The target was a universal stress protein from Halalkalicoccus.

Target sequence: MSKRILVPMTYSEESEKALAHALSNFPDAEITVIHVINPHVHYGTEGYVGYEQILEEEQRNAEELFETATHIAEEHDVTISTEQLTGHTPRRIVEYAEEHEFDQLVLGSRGRSGIPRLLLGSVAEAVTRRSPIPVTIVR

Starting minibinder sequence: MTKEELARKAFLEAKGMTPPFIHVIKHGPYEAVLEATEEEPDLFRVYVYEGDLPPEVFVYRRDQ

All structures and effects described here were computed, and binding was never measured.

## Round 1: Glu13 to Ile

Mutating Glu13 to Ile in the binder's helix made predicted affinity much lower. Glutamate had only grazed target Pro134, and isoleucine made no lasting contact. Elsewhere, binder Tyr49 replaced Val33 against target Pro116. These small shifts do not explain so large a loss.

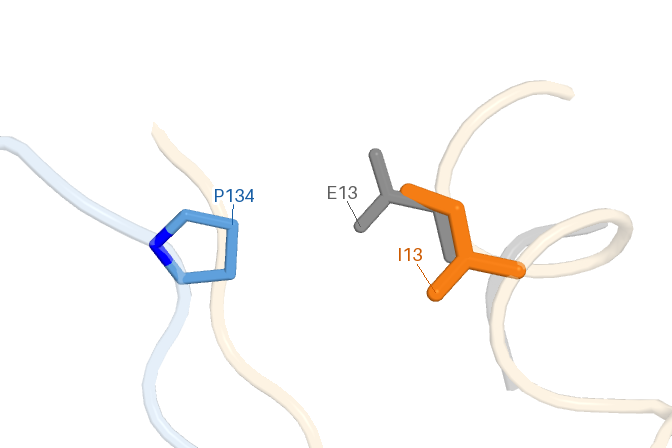
Glu13 to Ile near target Pro134, with the old side chain gray, the new one orange and the target blue. Here and below, any dashes link polar atoms that lie close in one sampled model; some don't hold up in repeat predictions, and the text doesn't count them.

## Round 2: Phe21 to Pro

Phe21 to Pro, in the binder's first strand, was strongly disfavored by the calculation. Proline kept the contact with target Thr136 and, along with binder Pro19, engaged target His21, but binder Thr18 lost hydrogen bonds to target His21 and Asn25. Proline's constrained backbone may have distorted the preceding loop.

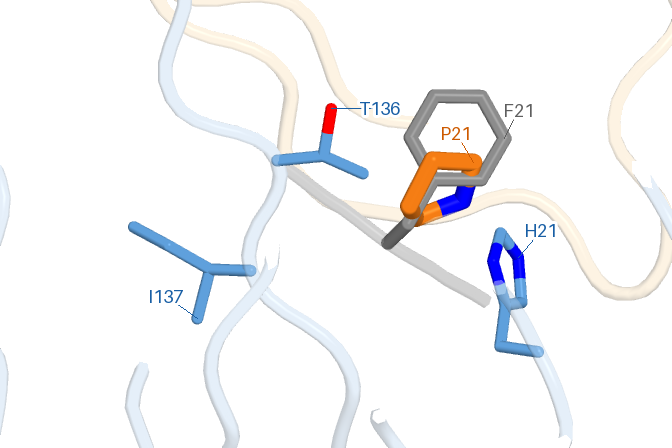
Phe21 to Pro, with target His21, Thr136 and Ile137.

## Round 3: Met17 to Glu

The binder loop mutation Met17 to Glu lowered predicted affinity. Methionine had rested against target His21, Asn25, Phe26 and Thr136. Glutamate hydrogen-bonded to His21 but left Thr136, and binder Thr18 lost its backbone bond to His21. A charge may be costly in this partly nonpolar site.

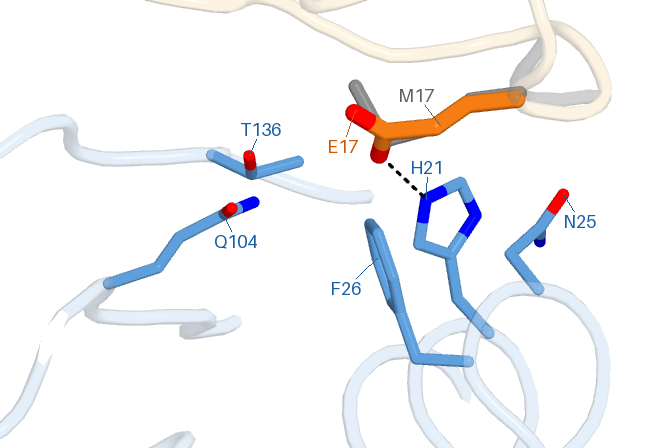
Met17 to Glu among target His21, Asn25, Phe26 and Thr136.

## Round 4: Phe21 to Leu

Changing binder Phe21 to Leu was disfavored. Whereas the ring had lain against target Thr136, leucine only brushed that residue, His21 and Ile137, and binder Val33 lost contact with target Pro116. The smaller, branched side chain probably covered this surface less well.

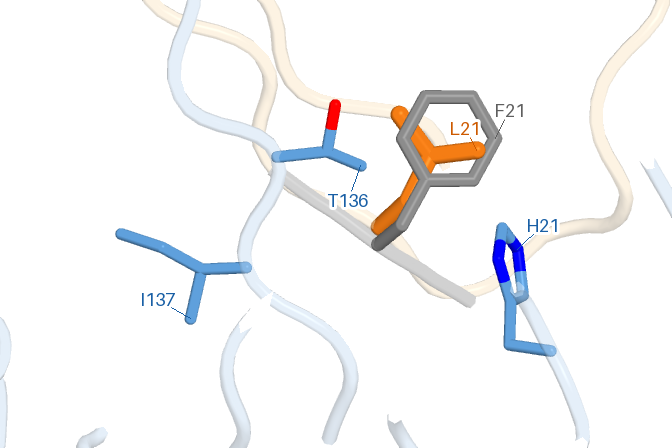
Phe21 to Leu beside target His21, Thr136 and Ile137.

## Round 5: Met17 to Phe

With binder Met17 mutated to Phe, predicted affinity was lower. The ring met the same target residues as methionine, and binder Glu31 gained a salt bridge to target Arg117, so the contacts offer no clear cause. A rigid ring may fit here less comfortably than a flexible chain.

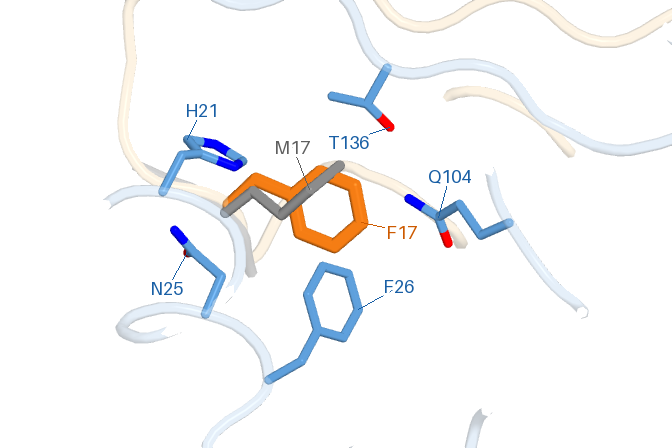
Met17 to Phe among target His21, Asn25, Phe26 and Thr136.

## Round 6: Thr18 to Asn

Thr18 to Asn, in the same binder loop, left predicted affinity essentially unchanged and was not kept. Both residues hydrogen-bonded to target His21 and Asn25 through the backbone and to Asn25 through the side chain, suggesting that either small polar residue could serve.

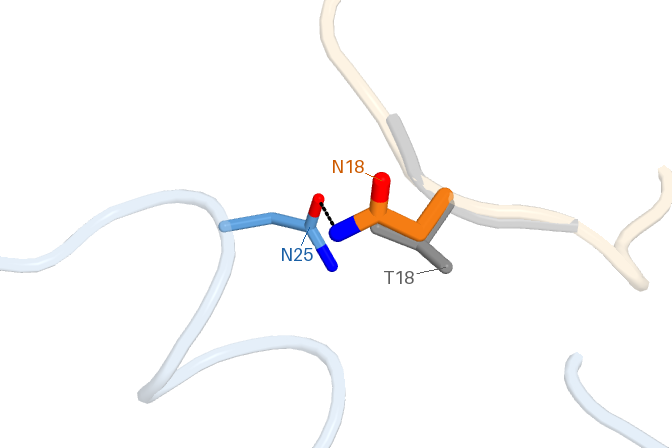
Thr18 to Asn next to target Asn25.

## Round 7: Gly51 to Pro

Gly51 to Pro, in the loop after the binder's third strand, was neutral in the calculation, and glycine stayed. Its backbone had hydrogen-bonded to target Arg117, whereas proline formed no persistent contact. That bond apparently contributed little.

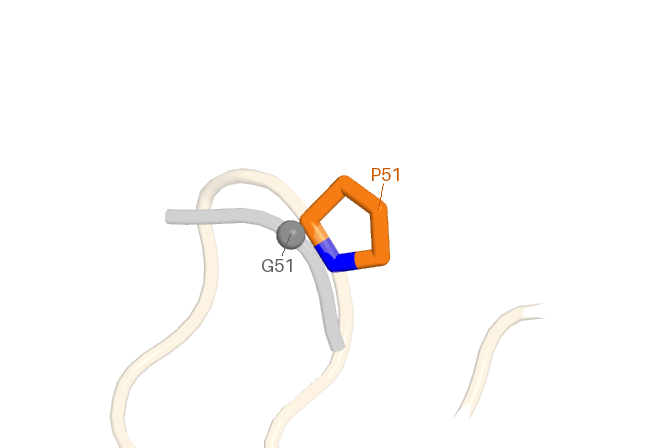
Gly51 to Pro, with no target residue near enough to draw.

## Round 8: Gly51 to Trp

Mutating binder Gly51 to Trp made no appreciable difference to predicted affinity and was not adopted. The backbone bond to target Arg117 gave way to a glancing contact, so the large ring seemingly found little surface to cover.

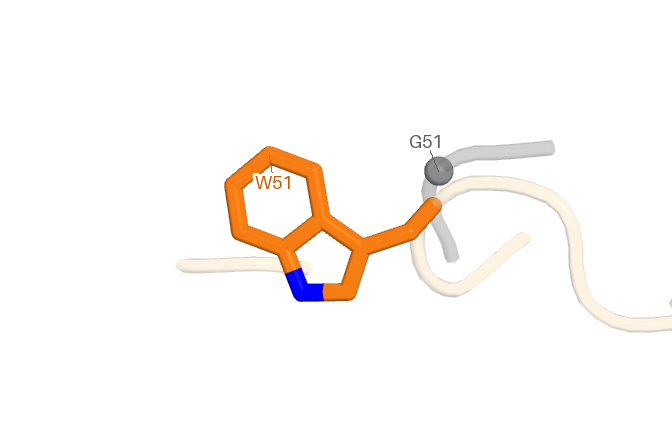
Gly51 to Trp, with no target residue within drawing range.

## Round 9: His23 to Tyr

His23 to Tyr, in the binder's first strand, gave higher predicted affinity and entered the working design. Histidine had hydrogen-bonded to target Thr136, while tyrosine lay against target Pro134. Aromatic rings pair well with proline, and this contact plausibly outweighed a hydrogen bond that must compete with water.

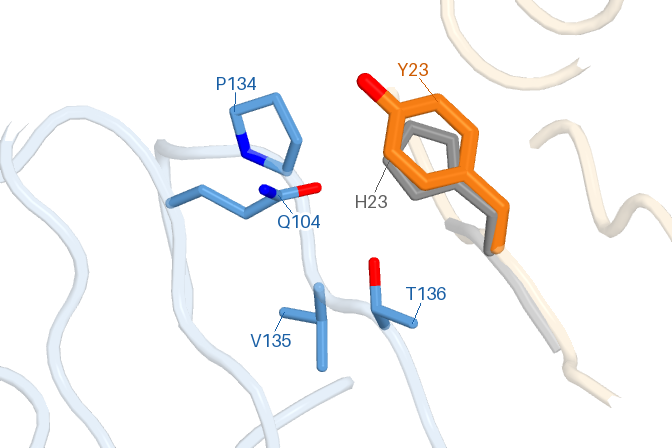
His23 to Tyr, with target Gln104, Pro134, Val135 and Thr136.

## Round 10: Ile22 to Val

Shortening binder Ile22 to Val was disfavored relative to the new working design. Both residues joined target Ile137 through backbone hydrogen bonding, as paired strands do, and through side-chain contact. With the contacts unchanged, looser nonpolar packing from the missing methyl group is only a possible explanation.

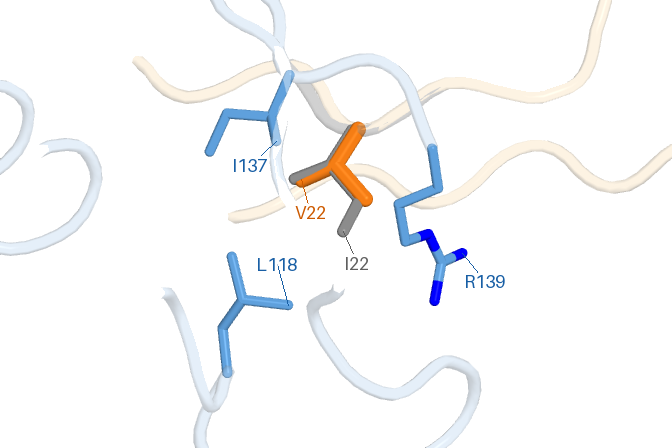
Ile22 to Val near target Leu118, Ile137 and Arg139.

## Round 11: Glu31 to Asp

After Glu31 to Asp in the binder's second strand, predicted affinity was about the same, and glutamate was retained. The shorter acid lost the salt bridge to target Arg117. Such pairs often yield little net energy when exposed to water, which may have applied here.

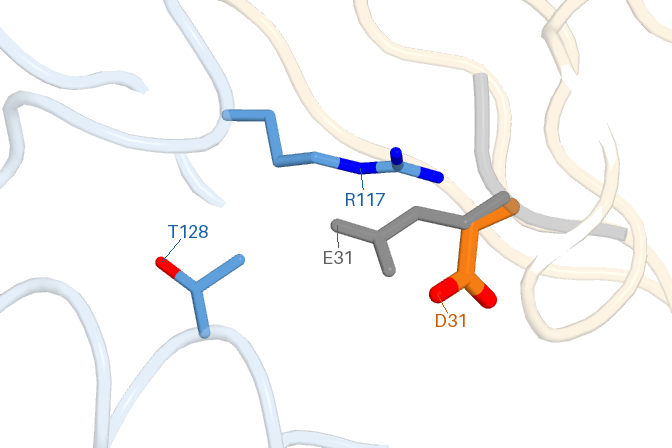
Glu31 to Asp, with target Arg117 and Thr128.

## Round 12: Phe21 to Met

Binder Phe21 to Met reduced predicted affinity. Methionine preserved the contact with target Thr136, but binder Met17 lost its own contact there. Together with the proline and leucine results, this suggested that a broad aromatic ring suited the position better than an aliphatic group.

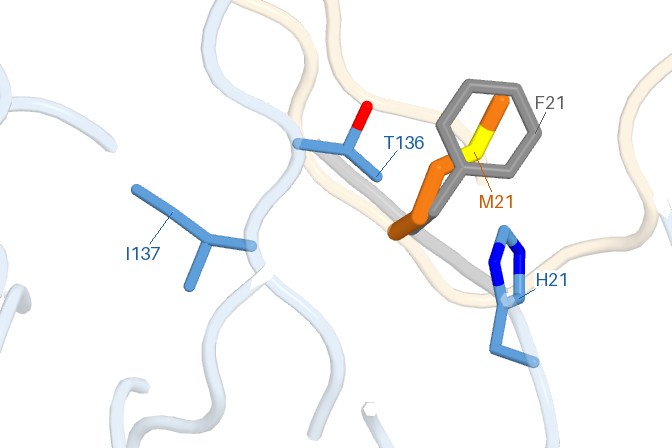
Phe21 to Met beside target His21, Thr136 and Ile137.

## Round 13: Lys26 to Gly

Lys26 to Gly, in the binder's first strand, was heavily disfavored. Lysine had hydrogen-bonded to the backbone of target Thr128, Arg129 and Ser131 and lain along Arg129, and glycine kept none of this. The amine probably capped the end of the target helix, where free carbonyl groups welcome a donor. Glycine may also have loosened the strand.

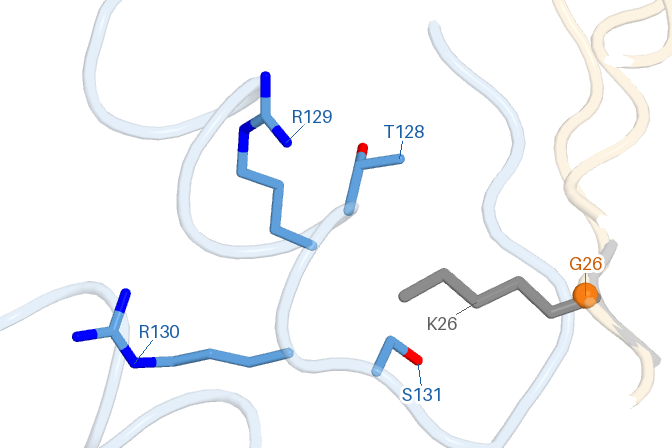
Lys26 to Gly near target Thr128, Arg129, Arg130 and Ser131.

## Round 14: Val33 to Met

Val33 to Met, in the binder's second strand, was favored by the calculation and carried forward with Tyr23. Valine had no stable target contact in the working design, whereas methionine reached target Pro116 and Arg117. Its longer, flexible chain likely spanned a gap to the proline ring and the arginine's nonpolar stem.

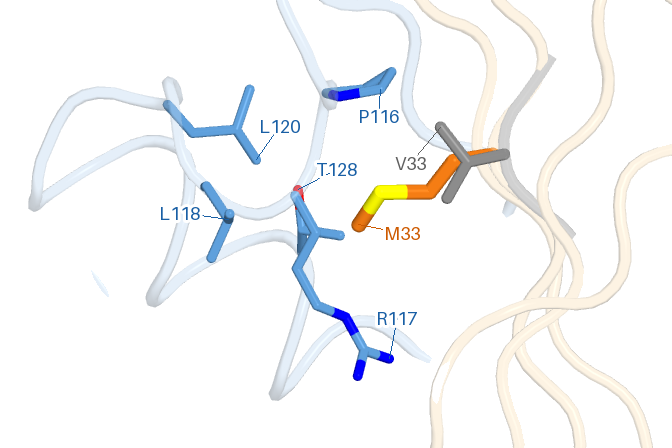
Val33 to Met, with target Pro116, Arg117, Leu118, Leu120 and Thr128.

## Round 15: Val24 to Glu

When Val24 in the binder's first strand was mutated to Glu, predicted affinity fell sharply. Contact with target Thr128 and backbone pairing with target Val135 persisted. Binder Lys26, however, lost its bond to target Arg129, and new contacts from binder Glu35 to target Ser113 and Gly114 did not compensate. Burying a charge beside the paired strands was a likely cost.

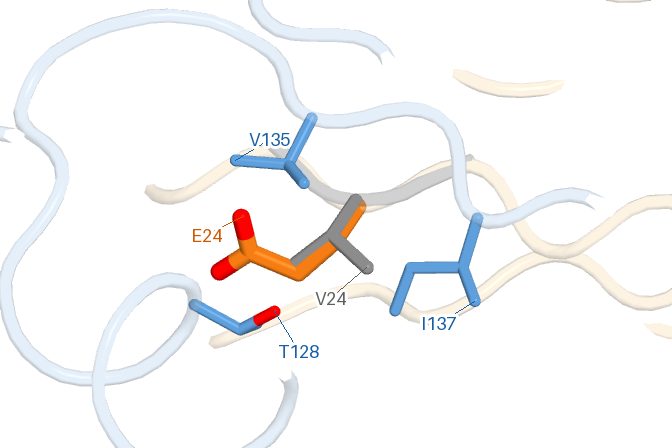
Val24 to Glu among target Thr128, Val135 and Ile137.

## Round 16: Met17 to Gln

Binder Met17 to Gln raised predicted affinity and joined the working design. Glutamine stayed against target Phe26, gave up Asn25, and replaced methionine's packing at His21 and Thr136 with hydrogen bonds. Binder Phe21 gained contact with target His21, while binder Thr18 lost its backbone bond there. Glutamate had caused the same two shifts in an earlier background, so the advantage probably came from a neutral amide that also bonded to Thr136.

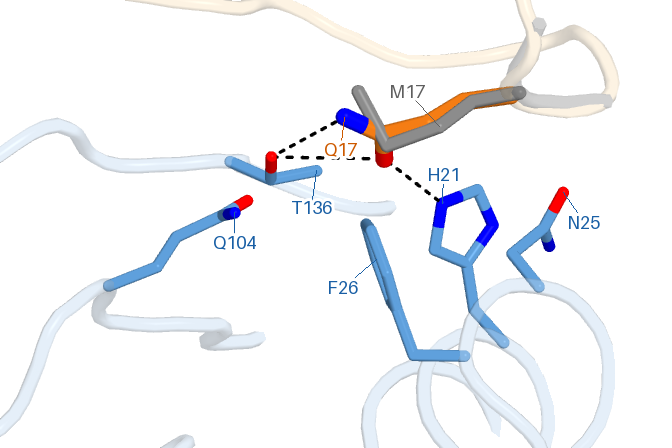
Met17 to Gln among target His21, Asn25, Phe26 and Thr136.

## Round 17: Lys26 to Asn

Binder Lys26 to Asn was neither favored nor disfavored, and lysine remained. Asparagine lost the contacts with target Arg129 but still hydrogen-bonded to the backbone of Thr128 and Ser131. Donating to that backbone thus appeared to matter more than positive charge.

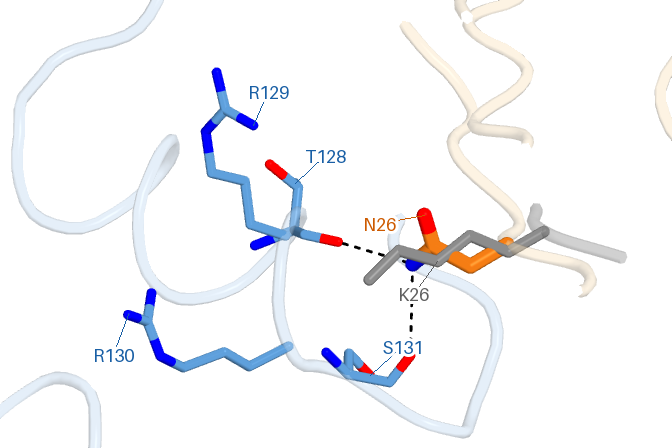
Lys26 to Asn near target Thr128, Arg129, Arg130 and Ser131.

## Round 18: Lys26 to Ser

Mutating binder Lys26 to Ser gave lower predicted affinity. Serine retained none of lysine's contacts with target Thr128, Arg129 and Ser131. Although its hydroxyl can donate a hydrogen bond, the side chain was presumably too short to reach.

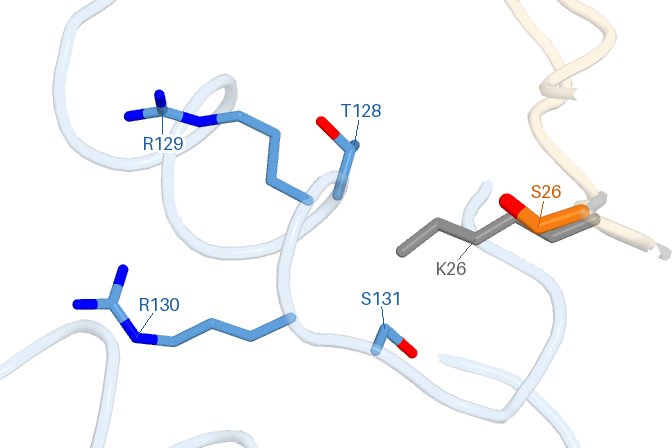
Lys26 to Ser near target Thr128, Arg129, Arg130 and Ser131.

## Round 19: Tyr23 to Trp

Binder Tyr23 to Trp was disfavored by the calculation. Tryptophan remained against target Pro134 and also reached Gln104, but binder Ile22 lost its side-chain contact with target Ile137. The bulkier ring may have shifted the strand at its neighbor's expense.

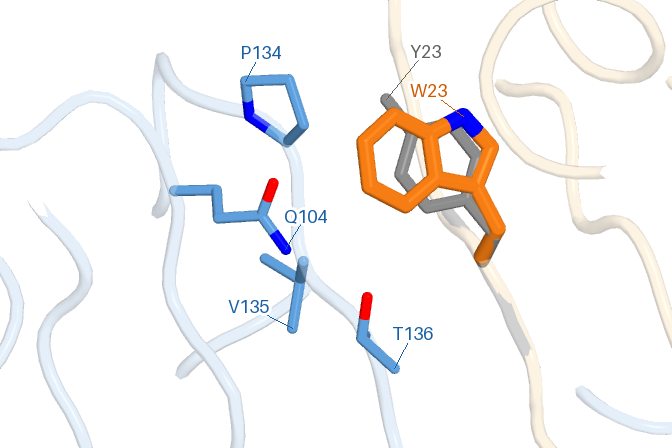
Tyr23 to Trp, with target Gln104, Pro134, Val135 and Thr136.

## Final design and target preferences

The best design combined Met17 to Gln, His23 to Tyr and Val33 to Met. Its predicted affinity was much higher than that of the starting design, and its interface was modelled with confidence.

Final sequence: MTKEELARKAFLEAKGQTPPFIYVIKHGPYEAMLEATEEEPDLFRVYVYEGDLPPEVFVYRRDQ

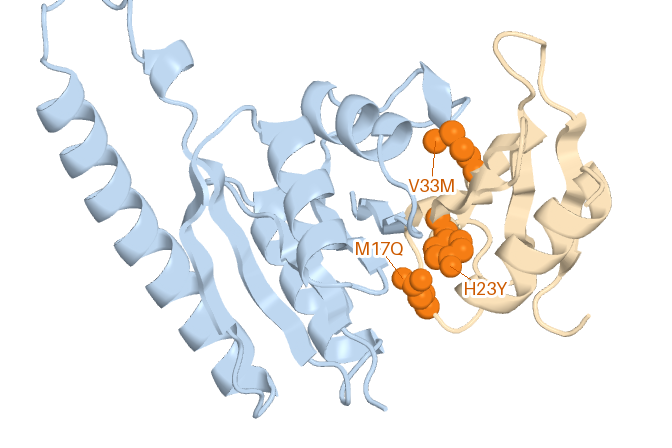
The final complex, with the target pale blue, the binder pale orange and the mutated side chains as orange spheres.

The predictions favored a binder strand paired with target Val135 and Ile137, carrying nonpolar Ile22 and Val24, with aromatic Phe21 against target Thr136 and Tyr23 against target Pro134. Binder position 26 called for a donor long enough to reach the backbone at the target helix end, either lysine or asparagine. On the flanks, the calculation preferred a neutral amide at binder position 17, bonding to target His21 and Thr136, and a long nonpolar chain at position 33, reaching target Pro116 and Arg117.

Binder positions 18, 31 and 51 tolerated the mutations tried. The changes most strongly disfavored were isoleucine at 13, proline at 21, glutamate at 24 and glycine at 26. The predictions also argued against glutamate or phenylalanine at 17, leucine or methionine at 21, valine at 22, tryptophan at 23 and serine at 26.